# Shaping a minibinder for an ApeI dehydratase-like protein

The binder covers a patch of helices, strands and loops on its target, an ApeI dehydratase-like domain-containing protein from Pseudomonadota. This surface mixes valines, isoleucines and aromatic rings with polar and charged groups.

Target sequence: MSLPDAQLIEHGDTAVRLRILAEAGLVHFQGHFPGTPILPGVAQVDWAIRFAQQYFSPAGSCERIEALKFNDRVLPGETLELRLDWSADKATLRFAYTADGQAKSSGKVVFNP

Starting binder, 63 residues: SPEEAELEFALYEALLILLYMIRLGGAKEKDFEKVRKEFPGISEEEFQEKVSQAKRKFRRLFG

The two are predicted to dock like this:
Amino acid sequence: MSLPDAQLIEHGDTAVRLRILAEAGLVHFQGHFPGTPILPGVAQVDWAIRFAQQYFSPAGSCERIEALKFNDRVLPGETLELRLDWSADKATLRFAYTADGQAKSSGKVVFNP
Amino acid sequence: SPEEAELEFALYEALLILLYMIRLGGAKEKDFEKVRKEFPGISEEEFQEKVSQAKRKFRRLFG
């Protein structure tokens, strides 16, 4: 499954901010759910991990996901801001999605060294 | 009911996350029992039906 288009807003040494439009045509909305399209939480996690792999190049594979929280649903047409914070010495990613300043989801991903 | 719908949504989301972690190597098939225990009000038949539904969705998303 391809990554969504993302606009790089900020790129620091250990932090990245991306803007992602949750386009209504994304396959992730199909069948999830009829009459009430909602972006699956697993898609949000997958995107965060894959973008972190792109920007921070972790040495190892993903080991586990912790502290996963889904504060609010993501609907078609919402513009998401994804913040990624990377700790290389701990091989740990923290991610957070917001829309219009409102929390949507967040979590911590631990990679193998 | 609204409460049942929320419970089903929470189960479905948890199963998709578990399947993702299994694919990445961070979890195992036996870990479905951990998810099962978090939803004690759902029957084994209903649980297995949701597992099947989640597996089909997962294949559409991730192959």

The binder's first helix supplies most of the starting contacts, supported by its third. All structures and binding changes here are computational predictions, unconfirmed by measurement. Each round makes one mutation in the binder and compares it with the best design so far.

## Round 1: L16V

Should L16V be considered a downgrade from the starting design?

Yes, a large predicted downgrade. Leucine and valine both rest against target V42, so the contacts do not explain it. Valine, which branches close to the backbone, may suit the first helix poorly.

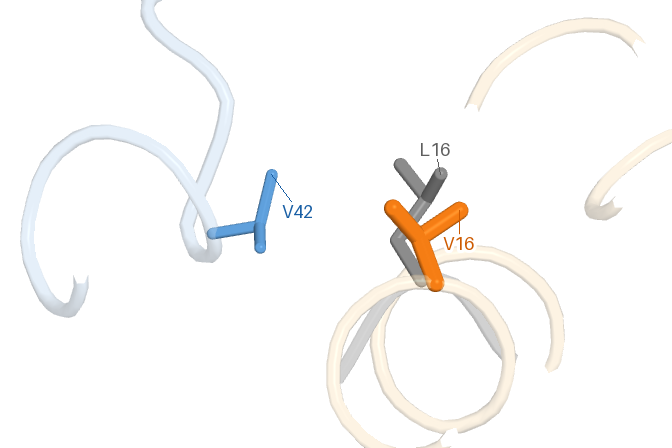
L16V beside target V42, with the old side chain gray, the new one orange and target residues blue. Dashes in these pictures mark polar contacts in a single prediction; a bond that most other predictions lack is treated as absent in the text.

## Round 2: Y20Q

Suppose someone swaps in Y20Q. Is that an upgrade?

No, a severe downgrade in the prediction. From the first helix, tyrosine lies against target V42, V45, D46, I49 and I65 and hydrogen-bonds to D46. The glutamine variant cannot be placed reliably, but probably lacks the bulk to cover this largely nonpolar patch.

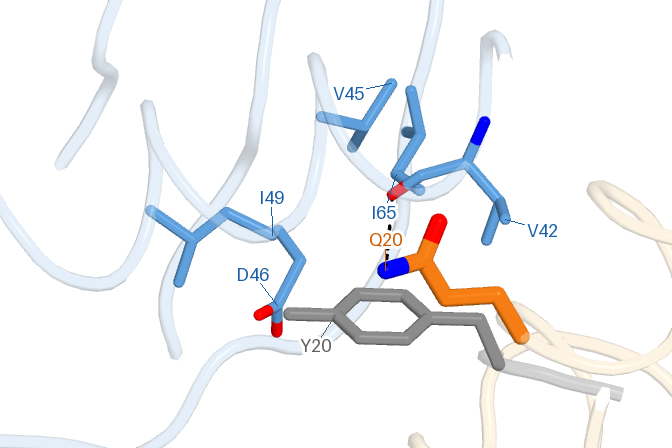
Y20Q with target V42, V45, D46, I49 and I65.

## Round 3: F62M

True or false: F62M weakens predicted binding.

False; it barely shifts, and F62 stays. Near the end of the third helix, phenylalanine meets target V42 and D46, while methionine keeps only D46. Binder F9 gains target R73, and binder K57 trades a backbone hydrogen bond from target H28 to G31. The ring appears replaceable.

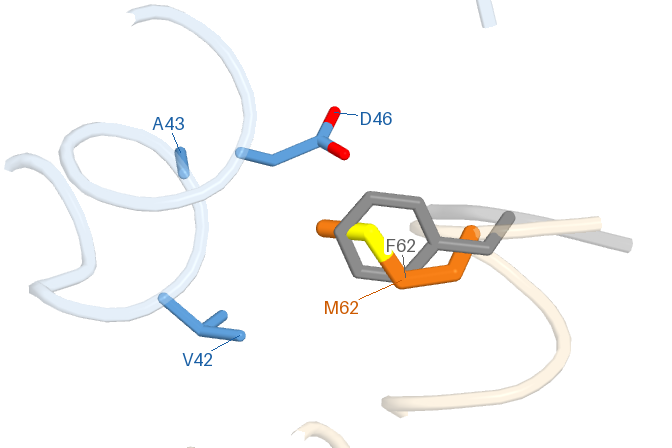
F62M with target V42, A43 and D46.

## Round 4: M21E

Is M21E a step down from the best design so far?

No, it is a predicted upgrade and is carried forward. Methionine, on the first helix, leans on target R64 and I65. Glutamate only grazes I65, while binder F9 picks up target R73. A negative charge may suit the neighborhood of target R64, although no salt bridge appears.

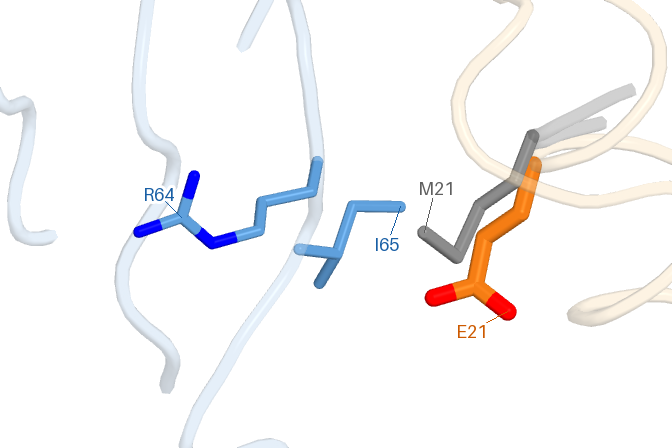
M21E beside target R64 and I65.

## Round 5: E21L

Would swapping in E21L be an upgrade?

No, a computed downgrade, so E21 remains. Leucine sits more fully against target I65 than glutamate does, but binder L24 loses its own contact there. With methionine and leucine both trailing glutamate, this position seems to prefer polarity to extra packing.

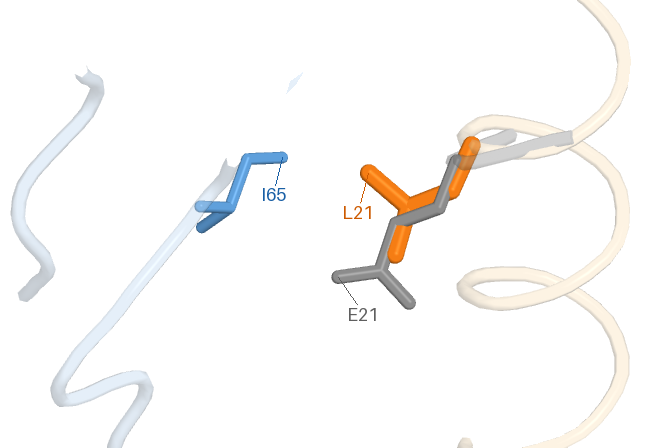
E21L beside target I65.

## Round 6: E13Y

True or false: E13Y is expected to make a weaker binder.

True, much weaker in the model. Glutamate on the first helix hydrogen-bonds to target H32 and the G41 backbone. Tyrosine instead presses on target H32, I38, G41 and F70 and bonds to the L39 backbone, while binder Y20 loses target V45. The bulky ring may nudge the helix out of place.

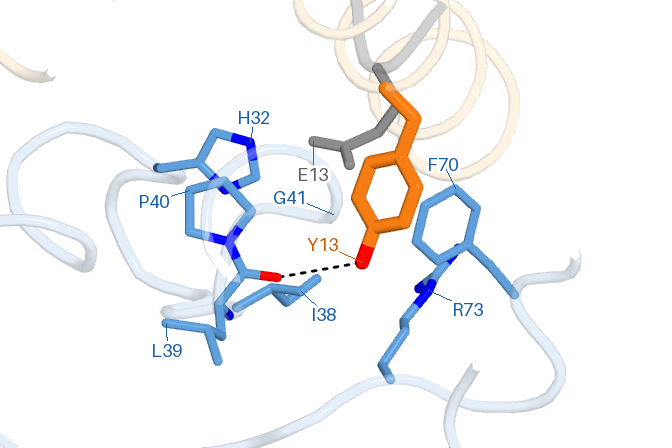
E13Y among target H32, I38, L39, G41 and F70.

## Round 7: F9D

Does F9D count as a downgrade?

No, essentially a lateral move in the prediction, and F9 stays. Early in the first helix, phenylalanine touches target F33, I38 and R73. Aspartate retains only F33, and binder E6 loses its salt bridge to target R73. The contacts leave unclear why this costs so little.

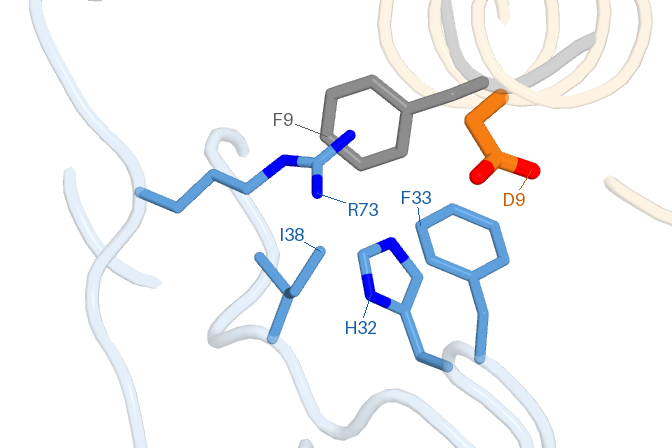
F9D with target H32, F33, I38 and R73.

## Round 8: R60T

Suppose R60T goes in. Does predicted binding improve?

No, it is more of a wash, and R60 is retained. Arginine reaches from the third helix to hydrogen-bond with target Q30, whereas threonine makes no lasting contact. That bond may be worth little because water can replace it.

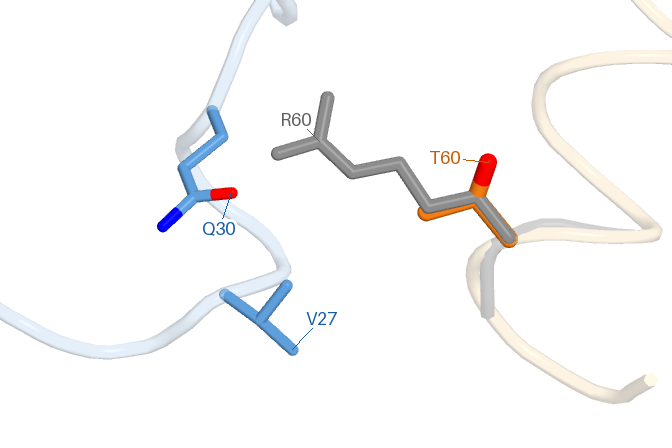
R60T near target V27 and Q30.

## Round 9: K50I

True or false: K50I lowers the modelled affinity.

False, modelled binding strengthens, and the mutation is kept. Neither residue at this third-helix position steadily touches the target. Elsewhere, binder Y20 loses target V45 and binder L24 loses target I65, so contacts do not explain the gain. Isoleucine might stabilize the binder's own fold.

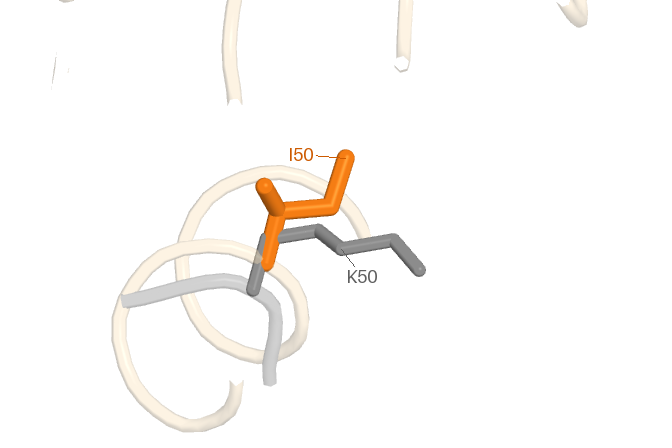
K50I, with no target residue close enough to be drawn.

## Round 10: F9L

Should F9L be rated below the best design so far?

Yes, it is a predicted downgrade. Leucine holds on to target F33 but gives up the ring's contacts with I38 and R73. Aspartate loses these too with little effect, so lost packing alone cannot account for the result.

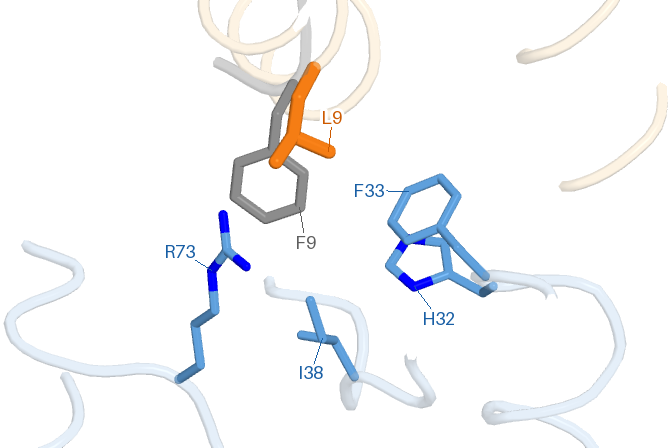
F9L with target H32, F33, I38 and R73.

## Round 11: R36H

If someone introduces R36H, is that an upgrade?

No, the computed result is about even, and R36 stays. Neither arginine nor histidine maintains contact with the target from this second-helix position, which is probably why the exchange matters little.

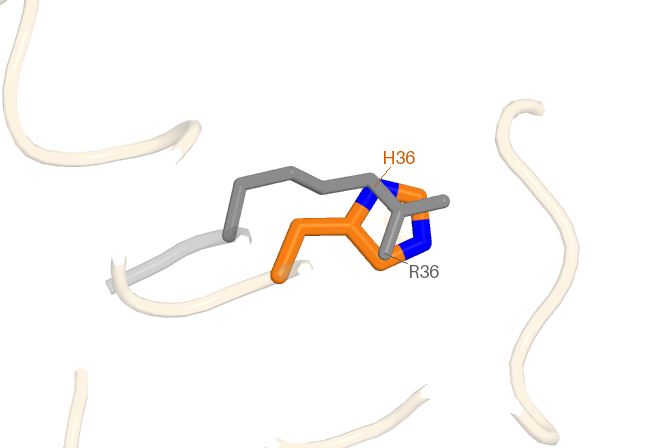
R36H, with no target residue near enough to show.

## Round 12: I17Y

True or false: I17Y loosens predicted binding.

True, and by a wide margin. Isoleucine on the first helix nestles against target V42, V45 and L68, while the tyrosine variant has no dependable modelled position. A rigid ring with a polar tip is plausibly too large for this hydrophobic spot.

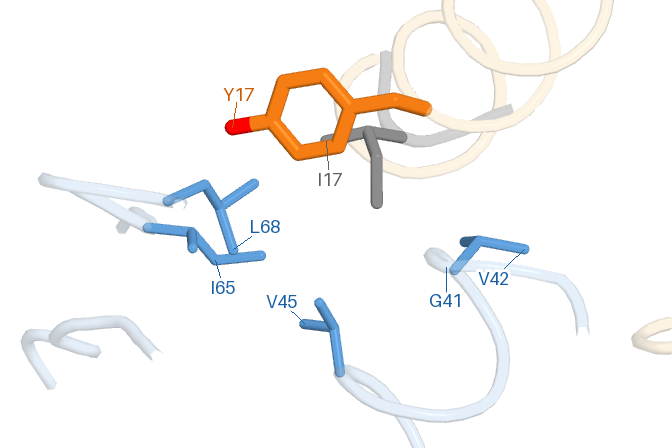
I17Y among target G41, V42, V45, I65 and L68.

## Round 13: G26I

Is the G26I variant a downgrade?

No, a predicted upgrade, and it joins M21E and K50I. Glycine, in a binder loop, only brushes target E63. Isoleucine lies along target C62, E63, R64 and I65, and binder Y20 regains target V45. The added side chain likely helps by extending the packed surface onto the target's strand.

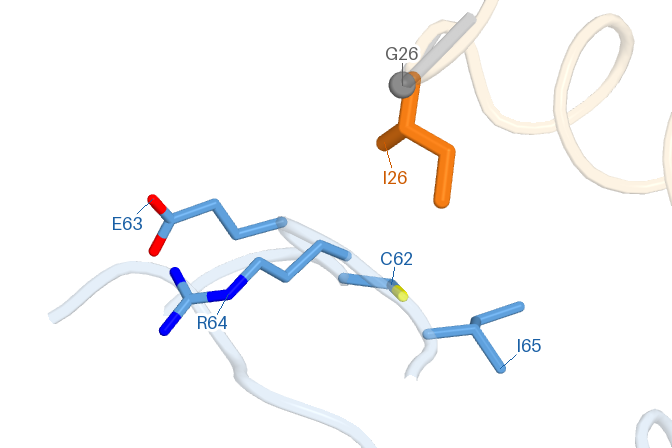
G26I against target C62, E63, R64 and I65.

## Round 14: Y20Q

Suppose Y20Q is made in this updated design. Is it an upgrade?

No, predicted binding falls steeply again. Glutamine reaches only target V42, giving up V45, I49, I65 and the hydrogen bond to D46. The mutations carried forward apparently cannot make up for the missing ring.

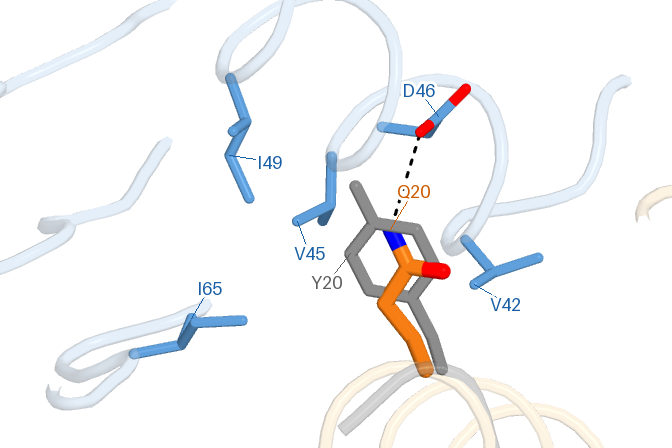
Y20Q with target V42, V45, D46, I49 and I65.

## Round 15: L16G

True or false: L16G reduces the computed affinity.

False; it hardly moves, and L16 stays. Glycine keeps just a trace of leucine's contact with target V42. Binder E13 loses its bond to target H32, and binder K57 switches from the target's H28 backbone to G31. Valine's earlier penalty may therefore reflect its shape more than lost bulk, though the surrounding design differs.

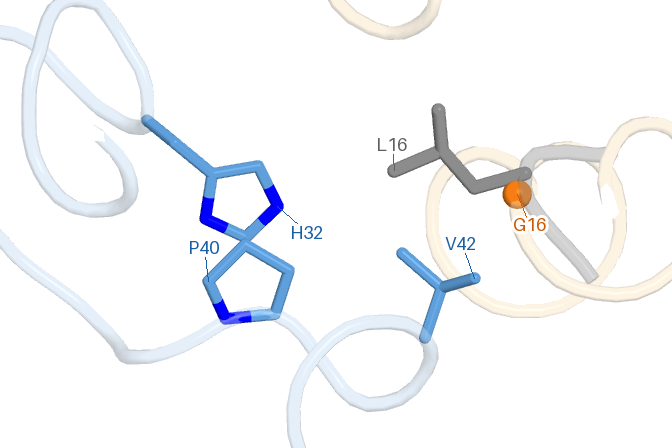
L16G near target H32, P40 and V42.

## Round 16: E13T

Should E13T be seen as a step backward?

No, it is a sideways move in the model, and E13 remains. Threonine exchanges the hydrogen bonds to target H32 and G41 for contact with F70. Binder L61 gains target M1 and P40, while binder Y20 loses target V45. This suggests that tyrosine's problem at position 13 is bulk more than missing bonds.

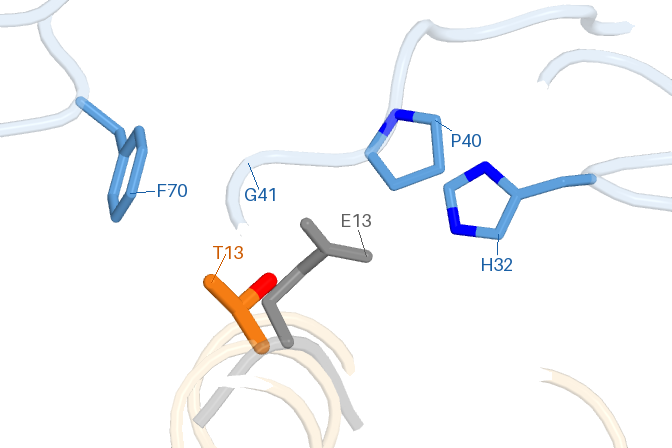
E13T with target H32, P40, G41 and F70.

## Round 17: Y20W

Would putting in Y20W be an improvement?

No, a large computed downgrade. Tryptophan meets the same target residues as tyrosine and also hydrogen-bonds to D46. Binder I17 and F62 gain target F70 and M1 respectively, while binder I26 loses target R64. These shifts hardly explain the drop, but the larger ring may fit awkwardly.

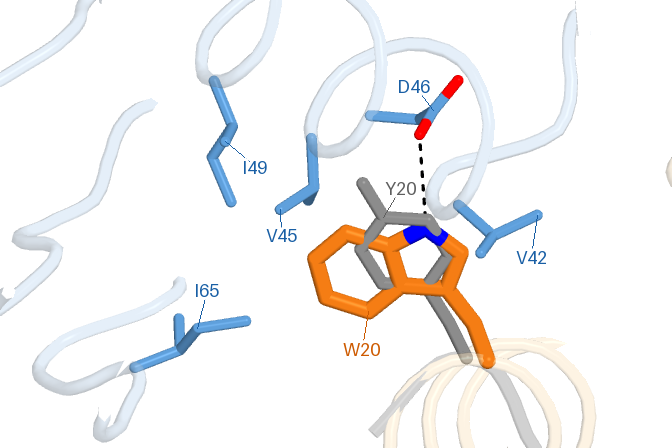
Y20W with target V42, V45, D46, I49 and I65.

## Round 18: I17M

True or false: I17M is predicted to weaken binding.

False; the prediction changes little, and I17 stays. Methionine keeps isoleucine's contacts with target V42 and L68 and adds V45, which binder Y20 loses. A flexible nonpolar chain seems to adapt where tyrosine cannot.

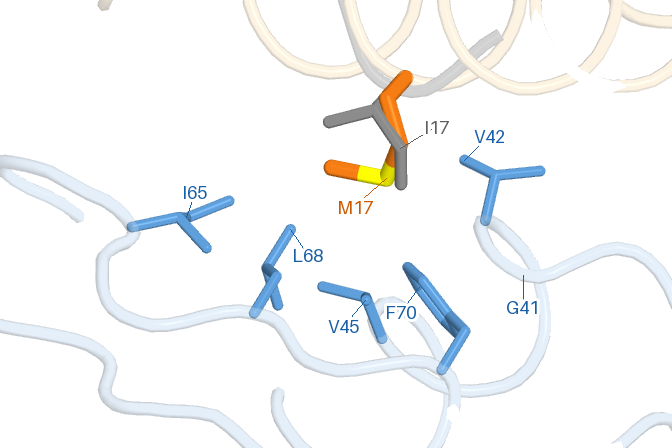
I17M among target V42, V45, L68 and F70.

## What does this target want from a binder?

The best design overall combines M21E, K50I and G26I, and is predicted to bind far better than the start.

Final sequence: SPEEAELEFALYEALLILLYEIRLGIAKEKDFEKVRKEFPGISEEEFQEIVSQAKRKFRRLFG

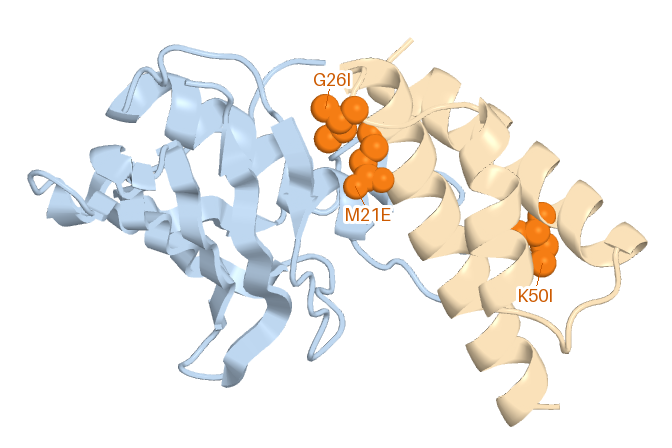
The final complex, with the target pale blue, the binder pale orange and side chains that differ from the start as orange spheres.

The predictions favor a first helix fitted closely to the hydrophobic surface around target V42. Binder position 20 calls for tyrosine, which combines broad packing with a hydrogen bond to target D46, and position 17 for a nonpolar chain such as isoleucine or methionine. Near target R64 and I65, they favor glutamate at binder position 21 and isoleucine at 26. Isoleucine at 50 helps without steady target contact.

Binder positions 36, 60 and 62 tolerate the replacements tried, while 9 accepts phenylalanine or aspartate, 13 glutamate or threonine, and 16 leucine or glycine. The predictions argue strongly against tyrosine at 13 or 17, valine at 16, and glutamine or tryptophan at 20, and less strongly against leucine at 9 or 21. On this surface, the fit of a side chain appears to matter more than how much of the target it touches.